# Design review: a minibinder for a bacterial nucleotidyltransferase domain-containing protein

The target is a bacterial nucleotidyltransferase domain-containing protein.

Target sequence: MKAHLPAYPLYGPELPASIADLVRLGVFLSDPDRVLLFGSQARGSAAPWSDWDLAFVGIRDRGGFTRLRIDVEEEPITLRDVDLVPFEEAGAGLQEEILRDGVVLYEK

Starting binder sequence: QRRRRRRRRRRRRRKGRTDRQIIARLERIQRRLMRLLRRIREELRRAARAGGEDGEEEIRRLARRIARIKRLLIENMKLRRAYLRRLRAQ

Backbone model:
């Protein structure tokens, strides 16, 4: 069966397949400059049911990002808990943390 | 006044979910996935009857969604089994 969603190259550590799918869908829908993994998953200290924290930088399609947030809750792509952060809307402290600890997963 | 501080407090560390709460969440997700799968299979049948280039493209899109839902259902089952074992061991 052929996939029509672009197979965007992803960087960084190997991700669970459902998280990689989510990142690629998010890139397709929201057209960001970058996507970074941050938080405990990025630091390698995650507990078994820890959130997957993803920062989207330079979102060009806000409607697409809203659609992504809806899909996470209503048409599940992953069973894991995900926190989707639009970087430019985050507070300065969180922005600094993301840039310091974040792992680039996608860059346009 | 200090909306930014309130937002950070709302983002406070999530209290750990109990194994029972995780199992209940997974059961709700399973029911939702099963209902979604049923609806998509109906859409697939309609697309197959419609035919043509648009019908073929829709069939491929729907088939990818079905495959994803099936993977999630398998993962859901594995997680529920794991958390049930943890709960029984307590």
């Amino acid at each position: 069966m052929k996939a029509h969603l672009p197979a965007y190259p992803l960087y960084g550590p190997e991700l669970p397949a459902s998280i990689a799918d989510l990142v690629r869908l998010g890139v397709f829908l929201s057209d960001p400059d970058r996507v970074l993994l941050f938080g405990s998953q990025a630091r390698g200290s995650a507990a078994p049911w820890s959130d997957w924290d993803l920062a989207f930088v330079g979102i060009r399609d806000r409607g697409g990002f809203t659609r992504l947030r809806i899909d996470v809750e209503e048409e599940p792509i992953t069973l894991r808990d995900v926190d989707l952060v639009p970087f430019e809307e985050a507070g300065a402290g969180l922005q600094e943390e993301i840039l310091r600890d974040g792992v680039v997963l996608y860059e346009k | 006044q200090r909306r930014r501080r309130r937002r950070r407090r709302r983002r406070r560390r999530r209290k750990g979910r109990t194994d029972r709460q995780i199992i209940a969440r997974l059961e709700r997700i399973q029911r939702r996935l099963m209902r979604l799968l049923r609806r998509i299979r109906e859409e697939l049948r309609r697309a197959a009857r419609a035919g043509g280039e648009d019908g073929e493209e829709e069939i491929r899109r729907l088939a990818r969604r079905i495959a994803r839902i099936k993977r999630l259902l398998i993962e859901n089952m594995k997680l529920r089994r794991a958390y049930l074992r943890r709960l029984r061991a307590q």

All structures and binding effects described here are computed predictions, not experimental measurements.

## Round 1: T18L

The starting binder is the first parent sequence. T18L replaces its Thr18, a helix 1 residue with no lasting target contact. Predicted binding is much weaker, and the binder can no longer be placed reliably. The contacts do not explain the loss, and Thr18 stays.

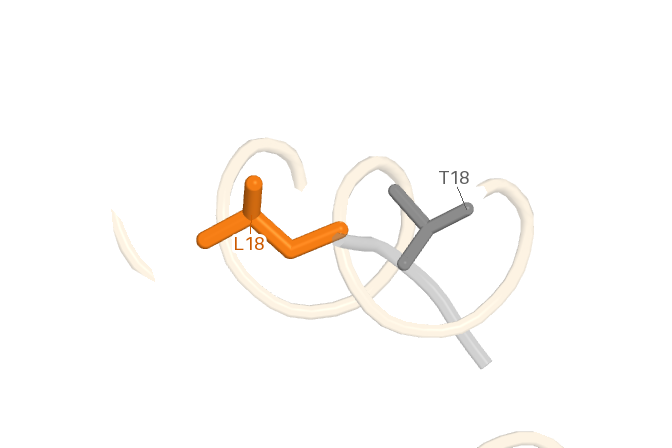
T18L laid onto the parent pose, with the old side chain gray and the new one orange; target residues, blue in close-ups, are too distant to appear here. In every panel, a dashed line is a polar contact in that particular model; only those that persist from model to model count as bonds in the text.

## Round 2: G52E

G52E puts an acid at binder Gly52, a loop residue that does not engage the target. Computed binding is essentially unchanged. Glu52 finds no partner either, and binder Arg64 loses its packing against target His4, which suggests that contact matters little. The change is not kept.

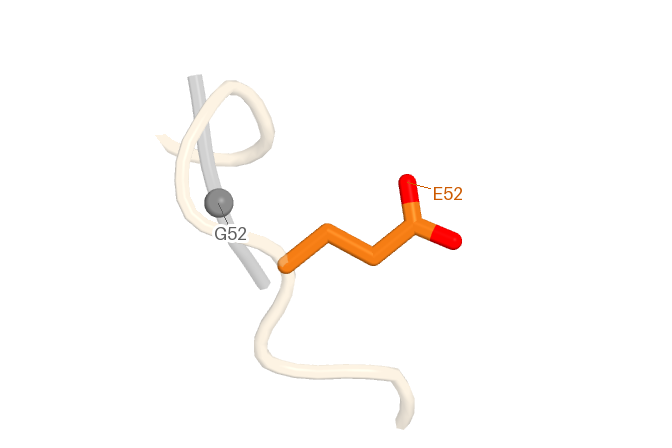
G52E, with the old binder laid onto the new pose and no target residue near enough to draw.

## Round 3: I40M

I40M alters binder Ile40, on helix 1 and without a stable target contact. Predicted affinity falls, and the pose becomes uncertain. Flexible methionine may support the helices less well, but no contact shows this. The parent sequence stands.

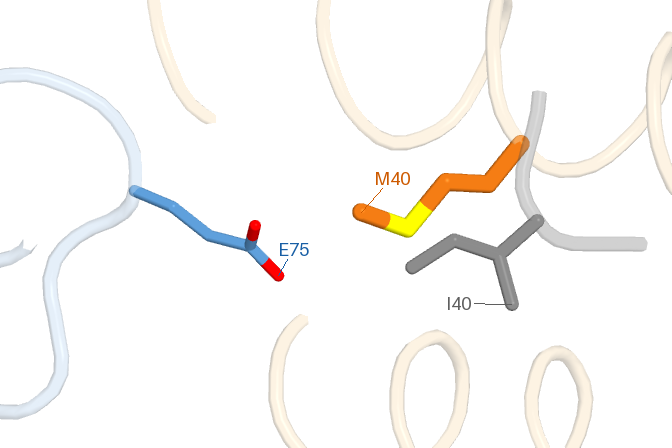
I40M beside target Glu75.

## Round 4: I40E, R71Y and N76S

I40E comes with R71Y and N76S on helix 2, where binder Arg71 forms a salt bridge with target Asp21 and binder Asn76 grazes target Leu79. The modelled interaction gets much weaker, with no dependable placement. Losing the bridge or charging a hydrophobic position could each be responsible. All three changes are dropped.

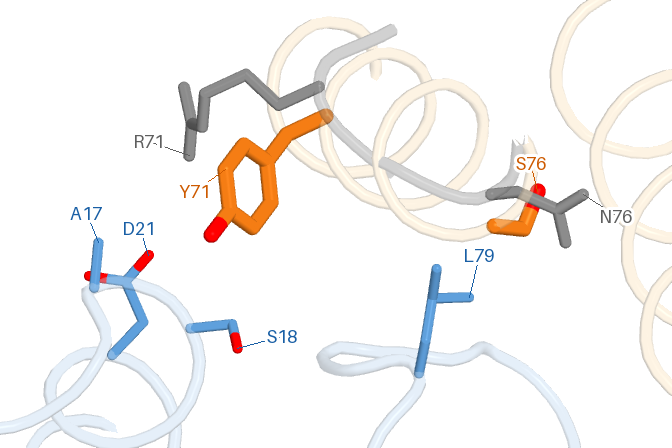
R71Y and N76S laid onto the parent pose, with target Ala17, Ser18, Asp21 and Leu79.

## Round 5: R68E

R68E reverses the charge of binder Arg68, a helix 2 residue lying against target Ile77. Computed binding goes down sharply, and no clear pose emerges. A carboxylate is probably unwelcome near target acids such as Asp21 and Glu75, and the shorter chain offers Ile77 less surface. Arg68 is retained.

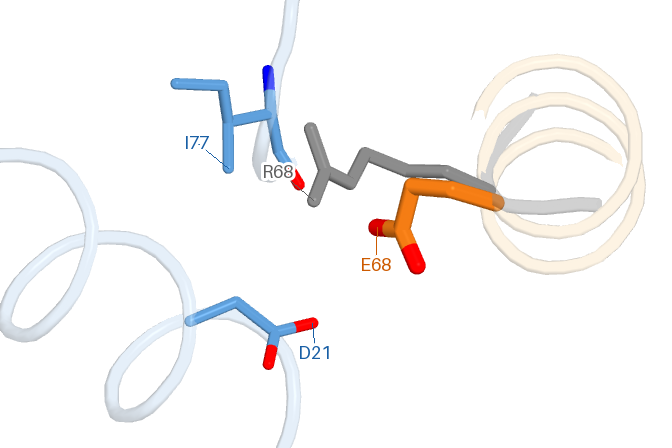
R68E laid onto the parent pose, with target Asp21 and Ile77.

## Round 6: I29E

Binder Ile29, on helix 1, lightly touches target Leu79, and I29E makes it acidic. The change is predicted to weaken binding greatly, leaving the complex poorly defined. The likely cost is stripping water from a charge beside a hydrophobic side chain that offers no compensation. The parent sequence is unaltered.

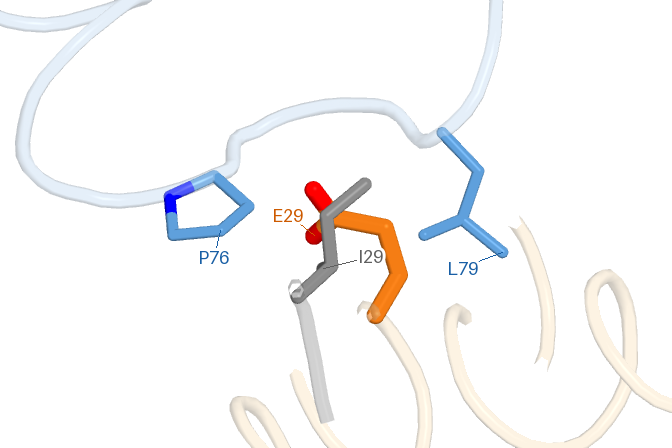
I29E with target Pro76 and Leu79.

## Round 7: R17K and L33F

R17K and L33F both lie on helix 1, where binder Arg17 pairs with target Asp81 and binder Leu33 rests on target Pro76. Predicted binding is weaker, and the new contacts cannot be trusted. Lysine may reach the acid less well, or phenylalanine may crowd the proline. Neither is carried forward.

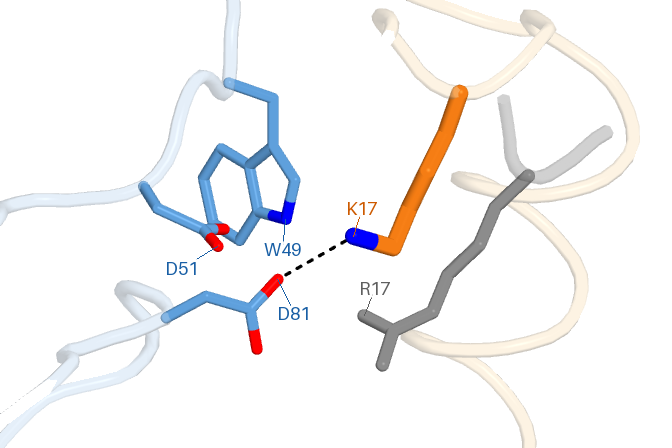
R17K with target Trp49, Asp51 and Asp81.

## Round 8: R25K and L26F

R25K and L26F replace neighbours on helix 1. Binder Arg25 hydrogen-bonds to the backbone of target Leu79 and bridges to target Asp81, while binder Leu26 brushes target Trp49. Predicted affinity falls steeply, with no settled pose. Lysine may be unable to serve both partners as arginine's branched head does, although the bulk of Phe26 could also be the cause. The pair is discarded.

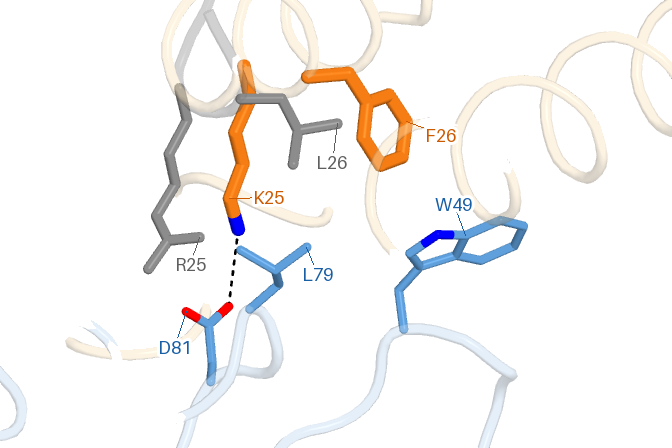
R25K and L26F with target Trp49, Leu79 and Asp81.

## Round 9: R4P, I29M and I40L

R4P, I29M and I40L all fall on helix 1. Binder Arg4 and Ile40 have no regular target partner, and Ile29 only skims target Leu79. The modelled interaction gets stronger.

Met29 now packs against target Leu79, Leu40 just reaches target Glu75, and Pro4 stays out of the interface. Methionine plausibly supplies extra reach without the charge that glutamate brought to position 29, but no variant isolates its contribution. This design becomes the parent sequence.

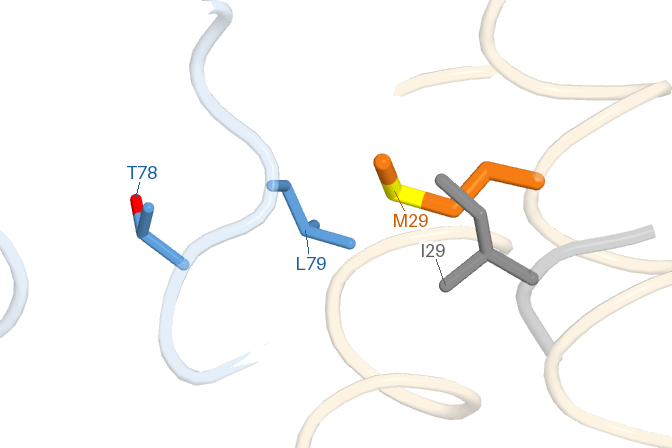
I29M with target Thr78 and Leu79.

## Round 10: R25F, R32E and L79R

This round combines R25F, R32E and L79R. Binder Arg25 holds target Asp81 and the Leu79 backbone; binder Arg32 hydrogen-bonds to the backbone of target Glu73 and lies on Pro76; and the binder's own Leu79, on helix 2, packs against target Trp49.

Computed binding goes far down, and no credible pose remains. Removing two arginines from an acidic surface, one by charge reversal, is a likely cause, though the share of L79R is unknown. None is kept.

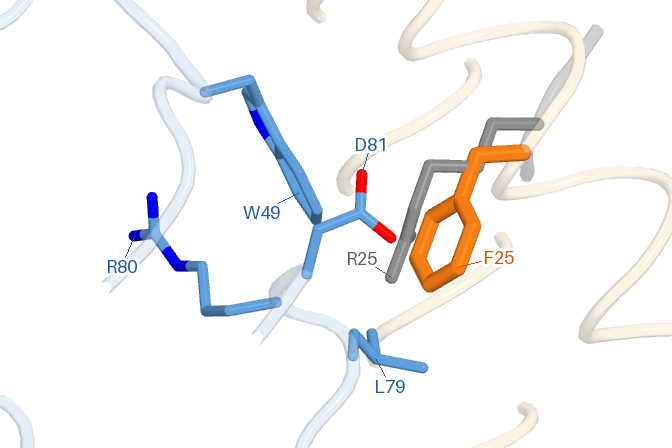
R25F laid onto the parent pose, with target Trp49, Leu79, Arg80 and Asp81.

## Round 11: R32K

R32K keeps the positive charge of binder Arg32, the helix 1 residue contacting target Pro76 and the Glu73 backbone. Predicted affinity rises. Lys32 preserves both contacts while the pose shifts and binder Leu36 eases off target Glu75. The smaller head group may allow better seating, though the contacts alone do not account for the gain. Lys32 joins the parent sequence.

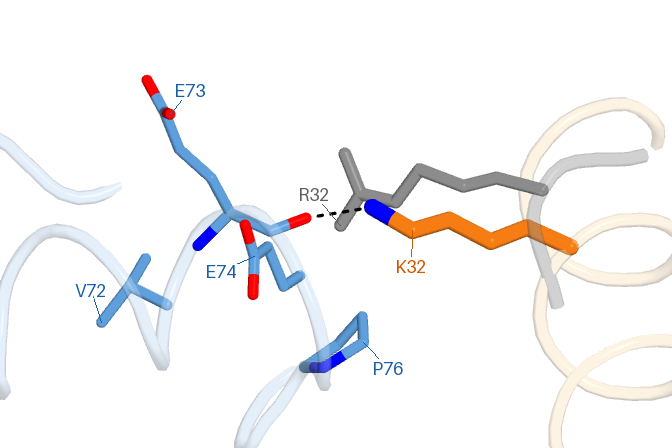
R32K with target Val72, Glu73, Glu74 and Pro76.

## Round 12: L33F, L36M and L40V

L33F, L36M and L40V run along one face of helix 1. Binder Leu33 sits on target Pro76, Leu36 grazes target Glu74, Glu75 and Pro76, and Leu40 just meets target Glu75. Predicted binding is far weaker, and the binder's position is unresolved. Both variants carrying Phe33 fare poorly, hinting that the ring is too large, but it is never tested alone. The leucines remain.

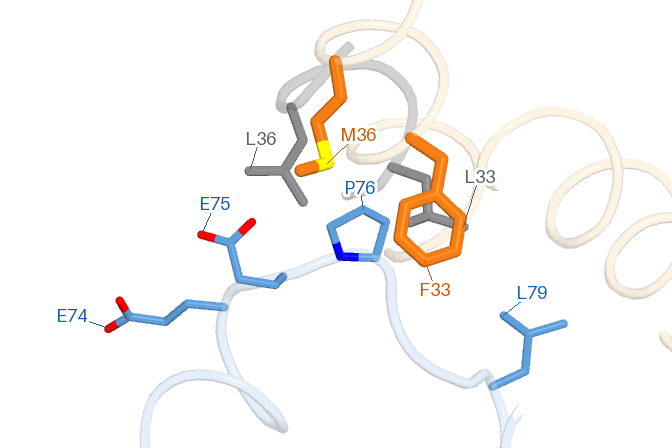
L36M and L33F with target Glu74, Glu75, Pro76 and Leu79.

## Round 13: L36A and E75A

L36A trims binder Leu36, in light contact with target Glu74 through Pro76. E75A trims the binder's own Glu75, which lies against target Leu79 from helix 2. Together they are predicted to strengthen binding.

Both alanines touch the target only lightly, and the pose shifts. Binder Arg25 gains a salt bridge to target Asp51, binder Met29 reaches target Pro76, and binder Lys32 trades its backbone hydrogen bond to target Glu73 for a salt bridge. In exchange, binder Arg17 loses its bridge to target Asp81, and binder Leu72 its packing on target Pro76. Smaller side chains may let the helices settle more favorably, with either change possibly responsible. Both enter the parent sequence.

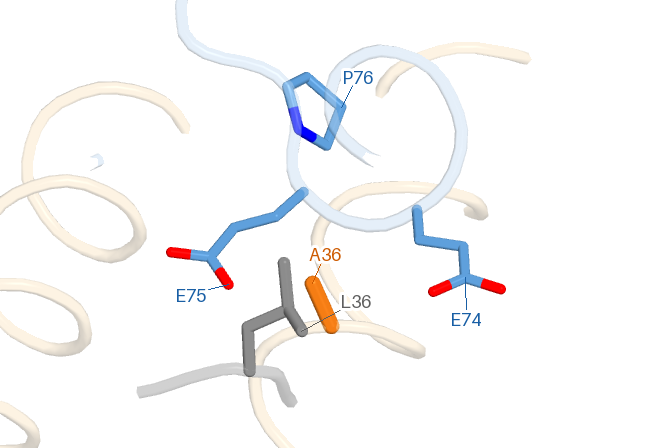
L36A with target Glu74, Glu75 and Pro76.

## Round 14: R10G and I22L

On helix 1, R10G replaces binder Arg10, which has no persistent target contact, and I22L replaces Ile22, which rests on target Trp49. Predicted affinity holds about level. Leu22 still meets the tryptophan and Gly10 remains unengaged, consistent with a similar interface. The pair is not adopted.

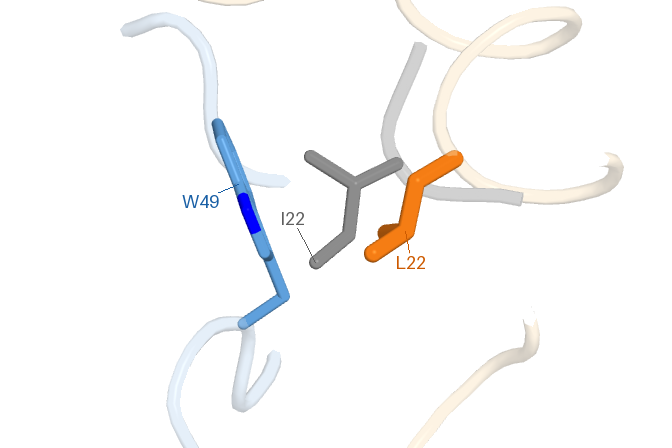
I22L with target Trp49.

## Round 15: R68A and Y83D

R68A and Y83D alter helix 2. Binder Arg68 by now forms a salt bridge with target Glu75, and binder Tyr83 both packs against and hydrogen-bonds to target Trp49. The modelled interaction gets weaker. Neither Ala68 nor Asp83 keeps a hold on the target, so either loss, or both, could explain the result. The parent sequence stands.

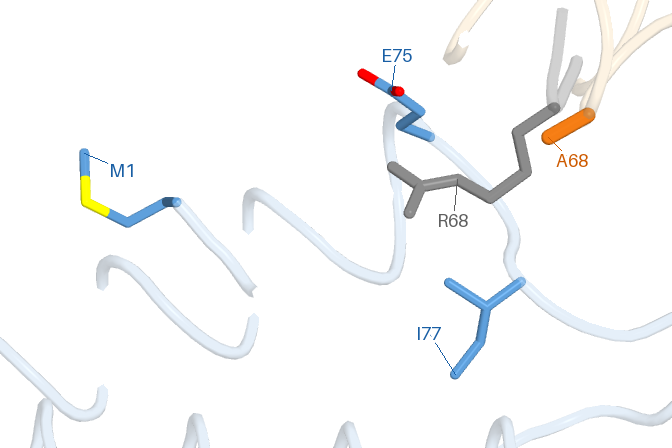
R68A with target Met1, Glu75 and Ile77.

## Round 16: L79E

L79E puts an acid at binder Leu79, the helix 2 residue lying on target Trp49. Computed binding goes up. Glu79 still packs against the ring, presumably through its methylene groups, and no new salt bridge explains the gain. A partly exposed site could let its carboxylate stay in water, near the binder's many arginines. Glu79 is carried forward.

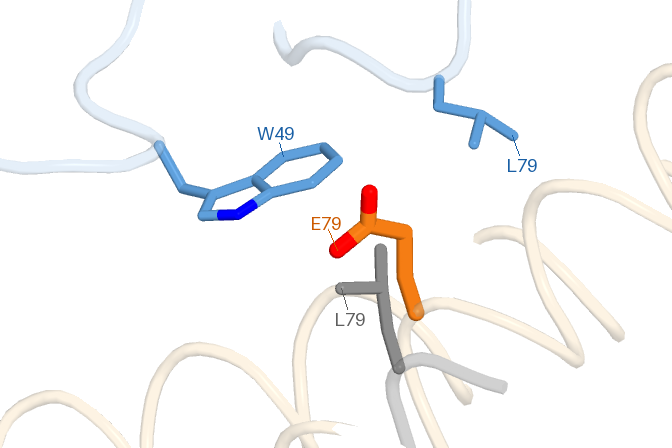
Binder change L79E with target Trp49 and Leu79.

## Round 17: I22L, R60A and L73M

I22L, at the contact with target Trp49, now accompanies R60A and L73M, at helix 2 positions that do not engage the target. Predicted binding is weaker. Leu22 stays on the tryptophan, and Ala60 and Met73 find no partner. Binder Arg25 adds packing on target Asp81, while binder Leu72 comes away from target Thr78. A small repacking may be the cost, and the changes are set aside.

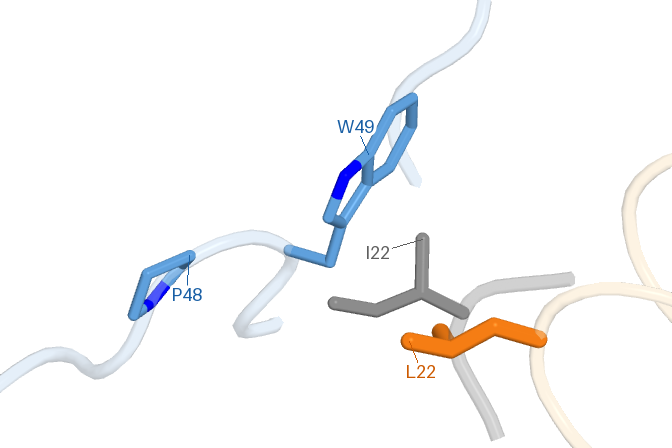
I22L with target Pro48 and Trp49.

## Round 18: I22L

I22L is made alone, again replacing the binder isoleucine against target Trp49. Predicted affinity falls. Leu22 maintains the contact, but binder Leu26 no longer packs against that ring. Isoleucine's branching may help the two residues share it. The preference seems to depend on context, since the same change was neutral alongside R10G, before Glu79 arrived. Ile22 stays.

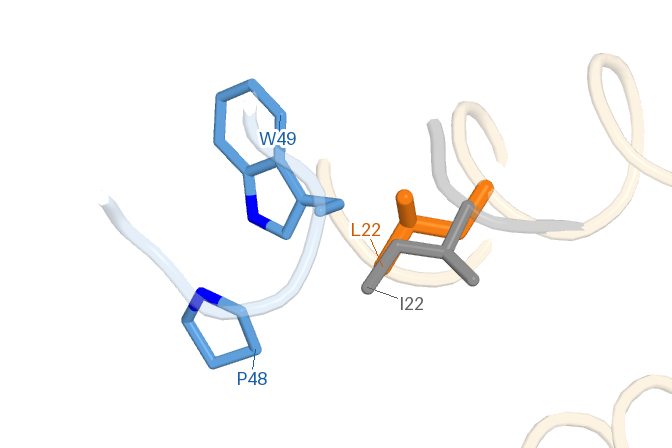
The single change I22L with target Pro48 and Trp49.

## Round 19: A36T, R39A and R65P

A36T and R39A on helix 1 come with R65P on helix 2. Binder Ala36 brushes target Glu74 and Glu75, binder Arg39 hydrogen-bonds to the target Glu74 backbone, and both Arg39 and Arg65 bridge to target Glu75.

Computed binding goes down greatly, and the binder has no well-supported placement. Lost charge pairing, a proline disrupting helix 2 and added bulk at position 36 are all plausible causes. The parent sequence is retained.

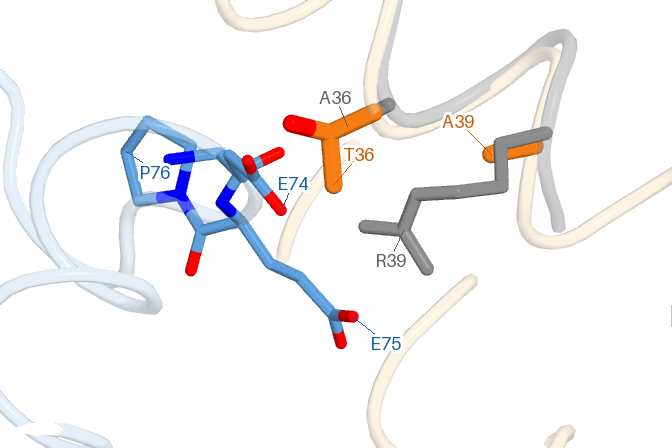
R39A and A36T laid onto the parent pose, with target Glu74, Glu75 and Pro76.

## The resulting design and what the target wants

The best design is the one from round 16, carrying R4P, I29M, R32K, L36A, I40L, E75A and L79E. Its predicted binding is much stronger than that of the starting binder, and its interface is modelled with confidence.

Final binder sequence: QRRPRRRRRRRRRRKGRTDRQIIARLERMQRKLMRALRRLREELRRAARAGGEDGEEEIRRLARRIARIKRLLIANMKERRAYLRRLRAQ

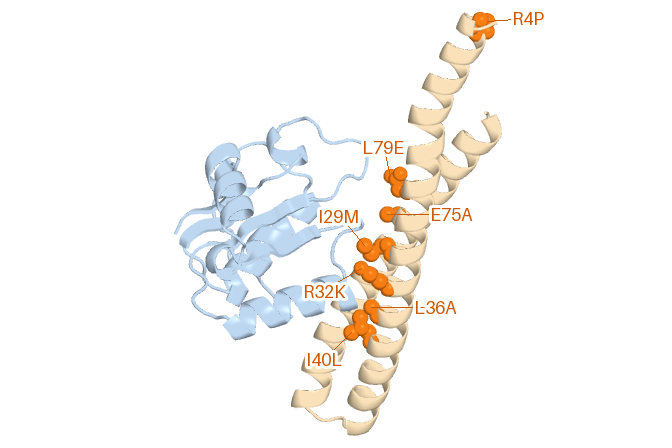
The final complex, with the target pale blue, the binder pale orange and side chains that differ from the start shown as orange spheres.

The predictions favor hydrophobic cover for the target loop from Pro76 to Leu79. Binder Met29, Leu33 and Leu72 supply it, with Asn76 alongside. Target Trp49 forms a second patch, met by binder Ile22, Leu26, Glu79 and Tyr83. In this setting isoleucine is preferred to leucine at 22, and glutamate to leucine at 79, while tyrosine at 83 offers both a ring and a hydrogen bond.

Around these patches, the predictions favor long, positive side chains. Binder Arg25 pairs with target Asp51 and Asp81, and binder Lys32, preferred to arginine, with target Glu73. Binder Arg39, Arg65 and Arg68 converge on target Glu75, against which Leu40 also packs. Alanines at binder positions 36 and 75 are favored as a pair.

The clearest things to avoid are acids at binder positions 29 and 68, leucine at 18 and methionine at 40, each predicted to weaken binding alone. Combined changes also argue, less firmly, against phenylalanine at 26 or 33, proline within helix 2, and replacing Arg25, Arg39 or Tyr83.